# Designing a minibinder against TusB/DsrH

The target is the sulfur relay protein TusB/DsrH from Colwelliaceae.

Target sequence: MTILHIVRTSAFNDNKLDLCLRIVTEQDSIFLIDDGVYNIAHPKLLQQLDTIEIFALTEHLDARALKVTNSKIKTADFSTLVSLTNLAEKTITWQ

Starting binder sequence: DSMSEEEILERLRAAARAFARKHGLDVEDAEEIVDAEAPNNLGDSEDELLDFLMELLEKFAERLQ

In silico complex, binder last:
């Protein structure tokens, strides 16, 4: 089963990413939006870069003046988010 | 006949709590998995929602930090 995990909150502030990471498999993807884009620098997420595809929404990064510094995190727009949601068998939102 | 989204969520949370108690998991974490799963999938039947929830809870129970 392929799951798209949308993460809307920062692991600096809550446990939502922790719960997500206990469930996520290598077939899944993580898409960071809203305050979830702060996770691009979080050690727990960085440990997963080789096993799980990770996306961050460009508009929400820009709104927070954040830049992705690791080439394994893909920046993406809303159309990509919609496409990934349509391709995944299930979508889960951590918020 | 018709069940509100709140009633469906509470039945899913009750199932998650029962699972957590049976498997020694944190009850609040199990309920947070319901809150993550259900909003995107409320067009599904309650049985489909419950099946997916049980799959997620099994993964959660099998993985240790």

All structures here are computer models, and every effect on binding is predicted from them rather than measured.

## The binder's second and third helices

Phe60, on the binder's third helix, rests against target Leu19, Arg22 and Ile23, and its backbone hydrogen-bonds to Arg22. Is the binder with F60L weaker or stronger than the starting design, our reference? Much weaker, the prediction says. No reliable bound position emerges, which suggests that leucine, though hydrophobic, cannot replace the broad aromatic ring.

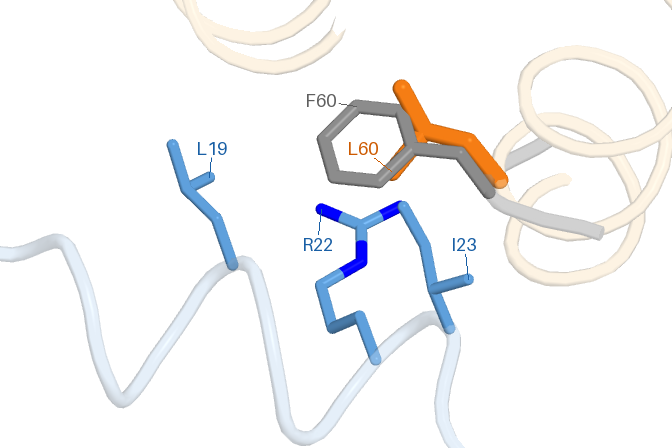
F60L is overlaid on the reference pose, with the old side chain gray, the new one orange, and target Leu19, Arg22 and Ile23 blue. Only one of the repeated predictions is pictured each time, with dashes for its possible hydrogen bonds; a bond that most other predictions lack is treated as absent in the text.

Binder Glu37, on the second helix, only grazes target Ile92, and the binder's terminal Gln65 grazes target Arg22. So if we introduce E37H and Q65K, does binding go down? Yes, predicted binding drops sharply. The variant has no convincing placement, and such faint original contacts do not explain why.

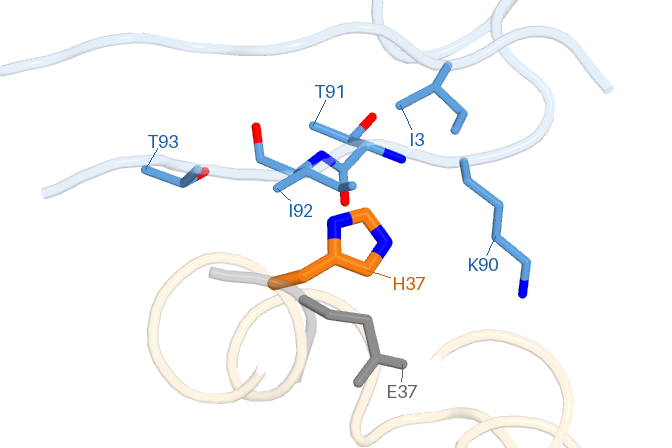
E37H is overlaid on the reference pose near target Ile3 and Lys90 through Thr93.

Binder loop residue Asn41 hydrogen-bonds to the backbone of target Thr91, while binder Phe60 covers the target helix around Ile23. Would N41R with F60Y strengthen the grip? No, the modelled grip is far weaker. The complex becomes uncertain; both changes add bulk at existing contacts, and either could be responsible.

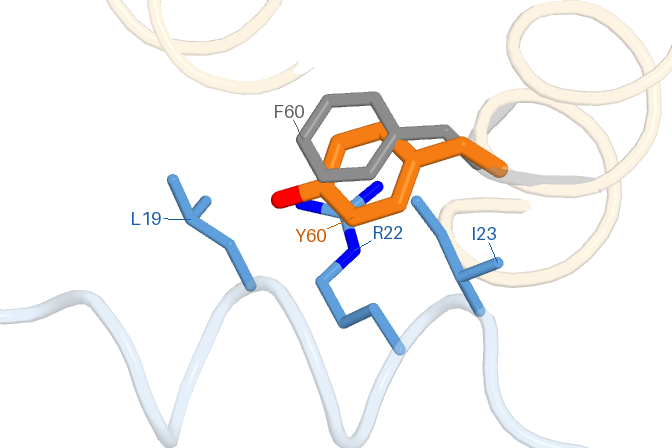
F60Y is overlaid on the reference pose beside target Leu19, Arg22 and Ile23.

Asn40, on the binder's second helix, touches target Thr91 and hydrogen-bonds to the backbone and side chain of target Thr93. Binder Leu64, on the third helix, has no steady contact. Can you tell whether N40H with L64G improves or worsens binding? It improves predicted binding, and this variant becomes the reference. His40 keeps a hydrogen bond to Thr93 and lies along target Thr91, Ile92 and Thr93. Gly64 brushes target Arg22, and binder Lys59 now meets target Ile23. The flat histidine ring may suit this strand, although neither change is tested alone.

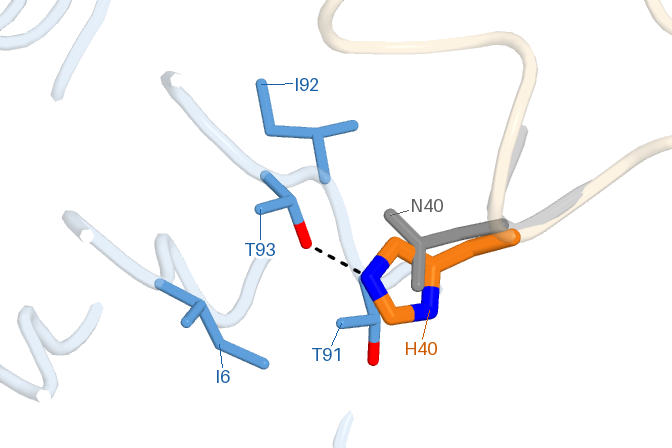
N40H is shown with target Ile6, Thr91, Ile92 and Thr93.

## The binder's loop beside the target strand

Binder Asn41 still bonds to the backbone of target Thr91. Does N41Q, one carbon longer, tend to improve or spoil binding? It is predicted to spoil it badly. Glutamine makes the same hydrogen bond, so the contacts leave the loss unexplained.

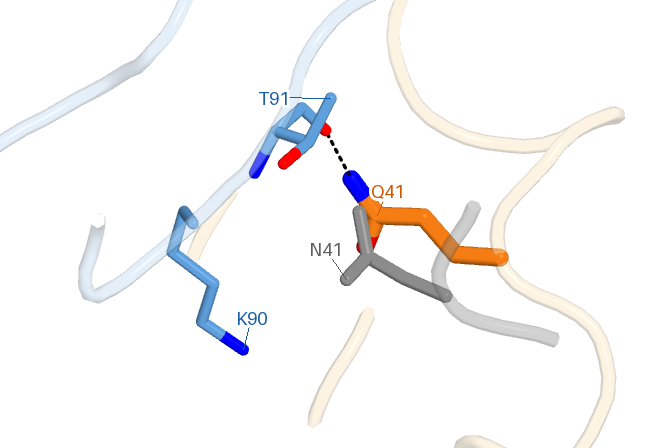
N41Q is shown with target Lys90 and Thr91.

Now pair N41Q, at that same backbone contact, with Q65S, where binder Gln65 has no steady partner. Should this variant bind worse than the reference? Yes, it is expected to bind far worse. It cannot be placed reliably, and the previous result suggests that N41Q could be enough to account for the loss.

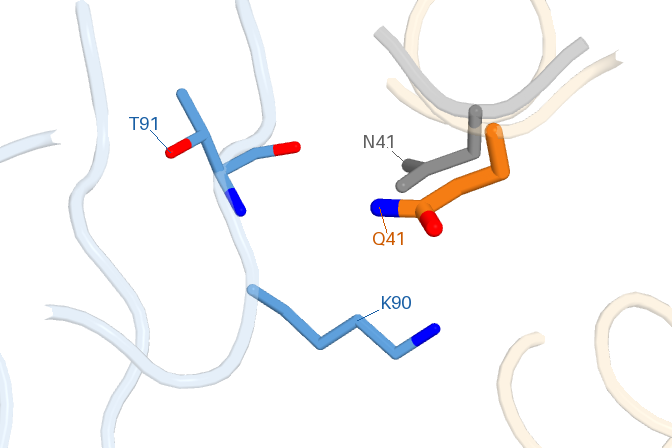
N41Q is overlaid on the reference pose beside target Lys90 and Thr91.

## Along the binder's third helix

Binder Arg63 hydrogen-bonds to the backbone of target Leu21 and Val24 and leans on target Arg22, which binder Gly64 brushes. Weaker or stronger: the binder with R63M and G64Y? Far weaker, by prediction, with no dependable bound arrangement. Methionine cannot donate arginine's hydrogen bonds, and tyrosine may crowd the helix end.

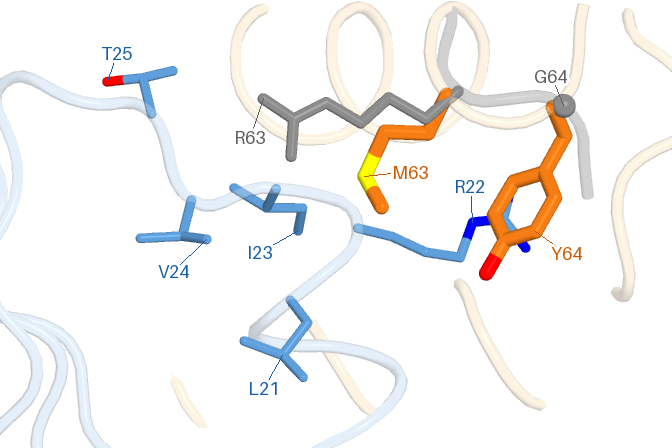
R63M and G64Y are overlaid on the reference pose along target Leu21 through Thr25.

Binder loop residue Asp44 forms a salt bridge with target Lys90, binder Glu55 touches target Met1, and binder Lys59 lies against target Ile23 and Thr25. If we introduce D44W, E55R and K59H, does binding go down? Yes, computed binding falls steeply. No clear docking remains, and with three charges altered together we cannot single out a cause.

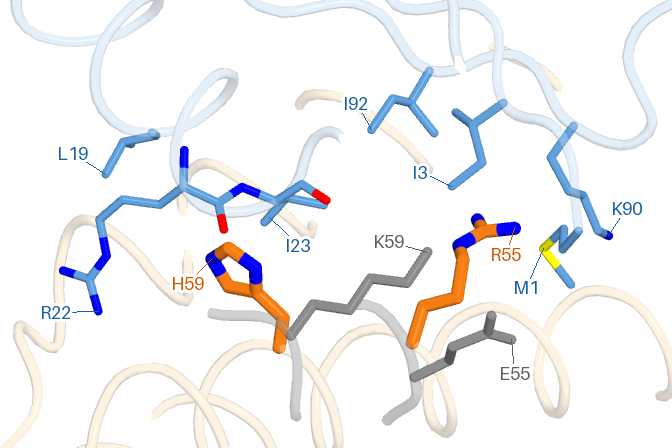
K59H and E55R are overlaid on the reference pose, with target residues including Met1, Ile3 and Ile23.

Would E55R with R63K, altering the contact with target Met1 and the bonds to target Leu21 and Val24, strengthen the grip? No, the predicted grip weakens. Arg55 still touches Met1, while Lys63 keeps target Arg22 and Val24 but loses the bond to Leu21. Lysine's smaller head group may be less able to bridge two backbone sites, though the charge reversal at 55 could also matter.

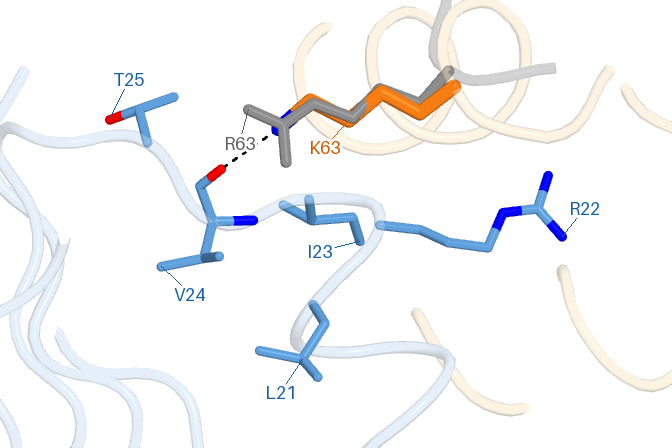
R63K is shown with target Leu21 through Thr25.

Return to binder Phe60, spanning target Leu19, Arg22 and Ile23, and the binder's unengaged Gln65. Does F60Y with Q65A improve or worsen binding? It greatly worsens modelled binding. Tyr60 touches and hydrogen-bonds to Arg22 but leaves Leu19 and Ile23; Ala65 stays unengaged, and binder His40 loses target Ile92. The hydroxyl plausibly draws the ring away from its hydrophobic partners.

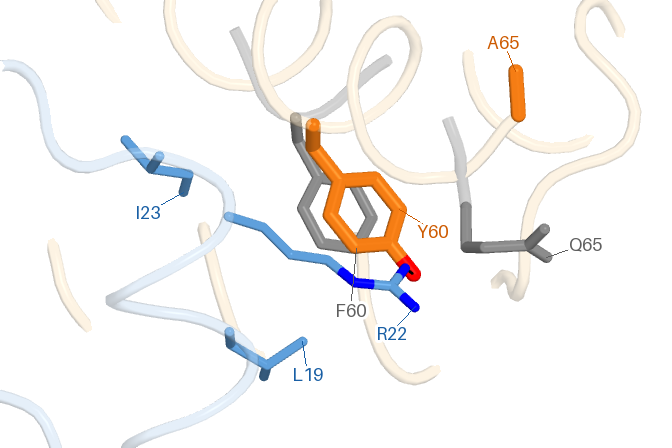
F60Y and Q65A are shown with target Leu19, Arg22 and Ile23.

On the same three-residue patch, does F60V tend to improve or spoil binding? It spoils predicted binding severely. Val60 retains target Arg22 and Ile23 but misses Leu19, probably because it is too short to span all three.

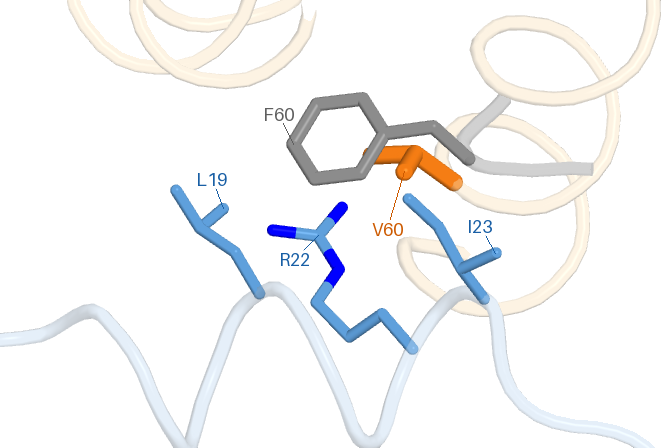
F60V is shown with target Leu19, Arg22 and Ile23.

Binder Phe52 nestles among target Met1, Ile3, Lys90 and Ile92, binder loop residue Leu25 skims target Arg22, and binder Phe60 covers its usual patch. Should a variant with L25D, F52I and F60W bind worse than the reference? Yes, far worse in the prediction, which yields no trustworthy complex. Reshaping both aromatic contacts may ruin the fit, but the three effects cannot be separated.

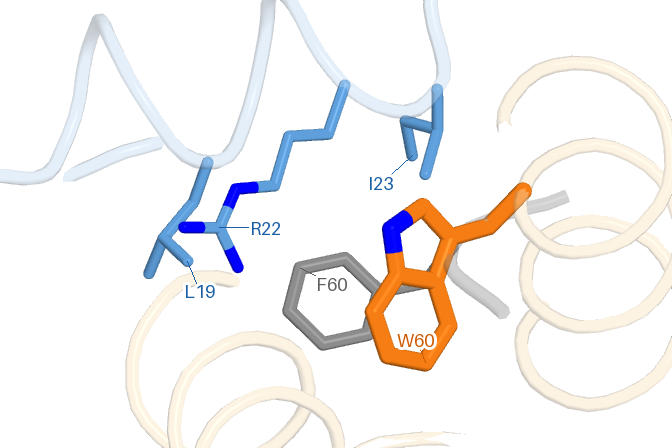
F60W is overlaid on the reference pose beside target Leu19, Arg22 and Ile23.

Binder Lys59 lies against target Ile23 and Thr25. Weaker or stronger: the binder with K59R? Stronger, as computed, and this becomes the reference. Arg59 keeps both contacts, hydrogen-bonds to the backbone of target Met1 and Ile23, and forms a salt bridge with target Asp28, although binder His40 loses its packing against target Thr93. Since the charge is unchanged, the gain likely comes from arginine's reach and its fan of hydrogen-bond donors.

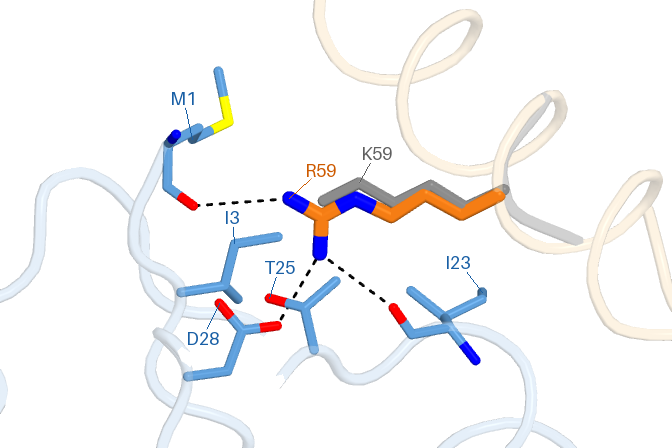
K59R is shown with target Met1, Ile3, Ile23, Thr25 and Asp28.

## Around the target's terminal strand

Binder Glu37 makes only glancing contact with target Ile92. If we introduce E37K, does binding go down? Yes, predicted binding drops a long way. Lys37 is just as loosely engaged. Binder Glu32 gains a hydrogen bond to target Asn15 and binder His40 regains packing against target Thr93, but binder Ile33, Asn41 and Phe60 lose target Trp94, Thr91 and Ile23, respectively. The charge reversal may shift how the whole binder sits.

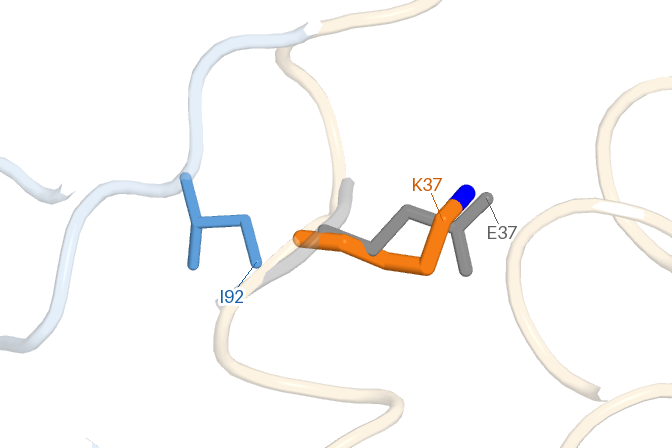
E37K is shown with target Ile92.

Pro39, on the binder's second helix, scarcely reaches target Gln95, and binder Asp44 pairs with target Lys90. Would P39V with D44Y strengthen the grip? Yes, modelled binding strengthens, and both changes join the reference. Val39 settles against target Thr93 and Gln95, while Tyr44 gives up the salt bridge and only grazes Lys90. The added packing, or removing proline from a helix, may outweigh that loss, though neither change is isolated.

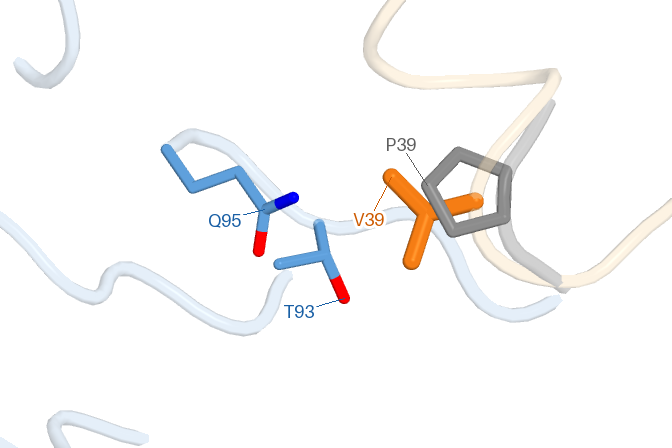
P39V is shown with target Thr93 and Gln95.

Leu56, on the binder's third helix, now lightly touches target Ile3, Ile23 and Ile92. Can you tell whether L56A improves or worsens binding? It is predicted to worsen it greatly. Ala56 contacts only Ile23. Binder Glu37 and Asn41 gain contacts with target Lys90, including a salt bridge from Glu37, but alanine probably leaves a hollow between the hydrophobic surfaces.

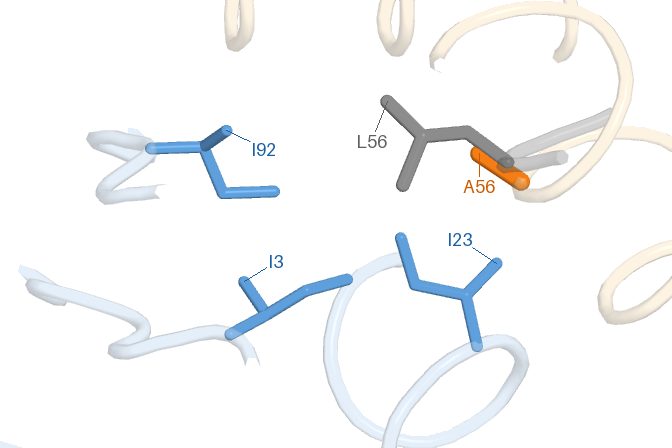
L56A is shown with target Ile3, Ile23 and Ile92.

With binder Leu56 facing those same three target isoleucines, does L56D tend to improve or spoil binding? It spoils computed binding badly, leaving no credible bound position. Like alanine, aspartate removes hydrophobic bulk, and it would probably bury a charge as well.

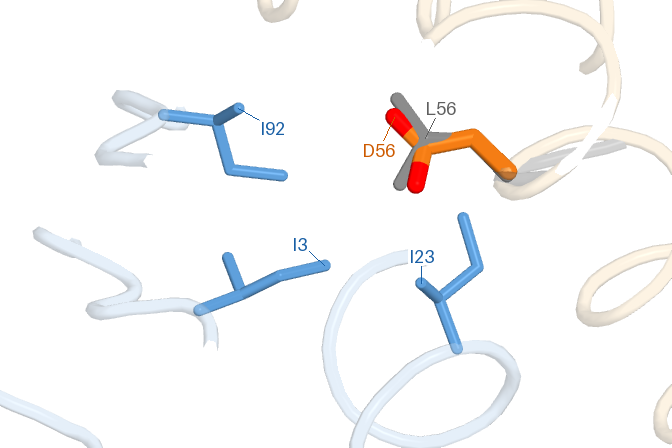
L56D is overlaid on the reference pose among target Ile3, Ile23 and Ile92.

## Along the target helix

Ile33, on the binder's second helix, sits against target Ile23 and Trp94, and binder Gly64 skims target Arg22. Should the variant with I33Y and G64W bind worse than the reference? Yes, it is expected to. Tyr33 keeps both partners and adds packing and a hydrogen bond to the backbone at target Leu19, while Trp64 finds no steady contact. However, binder Phe60 loses target Leu19 and Ile23, and binder Arg63 loses its bond to target Val24 and nears the like charge of target Arg22. The added bulk may displace useful neighbours.

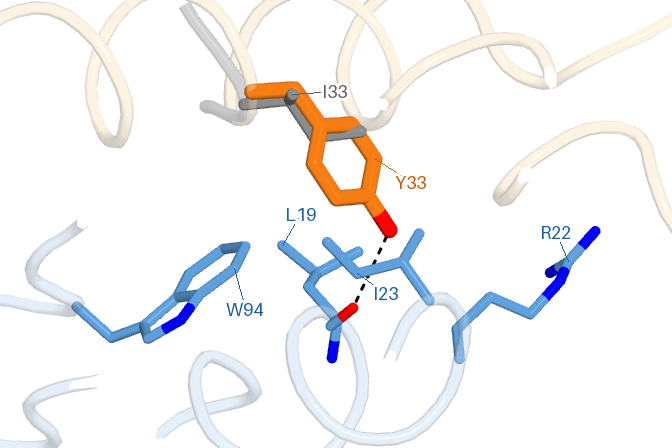
I33Y is shown with target Leu19, Arg22, Ile23 and Trp94.

Binder Glu32 forms a salt bridge with target Lys16 and touches target Leu19. Binder Arg63 leans on target Arg22 and bonds to the backbone of target Val24, while Glu10, on the binder's first helix, has no steady contact. Weaker or stronger: the binder with E10R, E32D and R63N? Stronger, by prediction, and all three are kept. Arg10 stays unengaged, Asp32 touches Lys16 and Leu19 without the salt bridge, and Asn63 rests against Arg22 and hydrogen-bonds to its backbone. Shorter side chains may fit better, and removing a positive charge near Arg22 may help, but the credit cannot be divided.

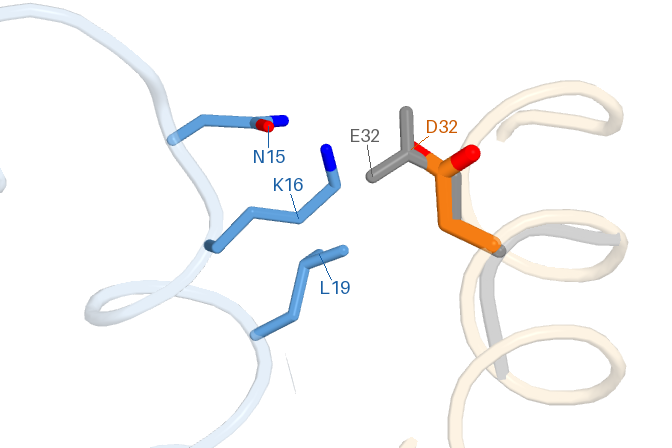
E32D is shown with target Asn15, Lys16 and Leu19.

## The whole interface

This last variant is the best overall and is predicted to bind far better than the start. It carries E10R, E32D, P39V, N40H, D44Y, K59R, R63N and L64G.

Final binder sequence: DSMSEEEILRRLRAAARAFARKHGLDVEDAEDIVDAEAVHNLGYSEDELLDFLMELLERFAENGQ

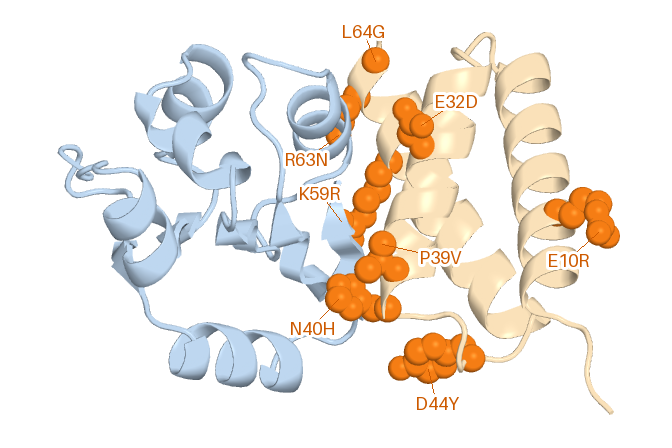
The final complex has the target in pale blue and the binder in pale orange, with side chains that differ from the start as orange spheres.

So what does this target want from a binder? The predictions favor a hydrophobic centre, with binder Phe60 across target Leu19, Arg22 and Ile23, and binder Leu56 facing the target isoleucines. Binder Phe52, against target Ile3 and Ile92, and binder Ile33, against target Ile23 and Trp94, complete it, although neither is changed alone.

Around that centre, they favor hydrogen bonds to the target backbone. Binder Ala36 and Asn41 supply these along the terminal strand, with Val39 and His40 packed alongside. On the binder's third helix, a neutral Asn63 bonds to target Arg22, and Arg59 reaches both the target backbone and target Asp28, the only gain traced to a single change.

The predictions argue against replacing binder Phe60, shrinking or charging Leu56, lengthening Asn41, or putting lysine at 37. They favor preserving the central packing over adding a polar contact at its expense, and treating even lightly touching binder residues such as Glu37 and Leu56 as part of the fit.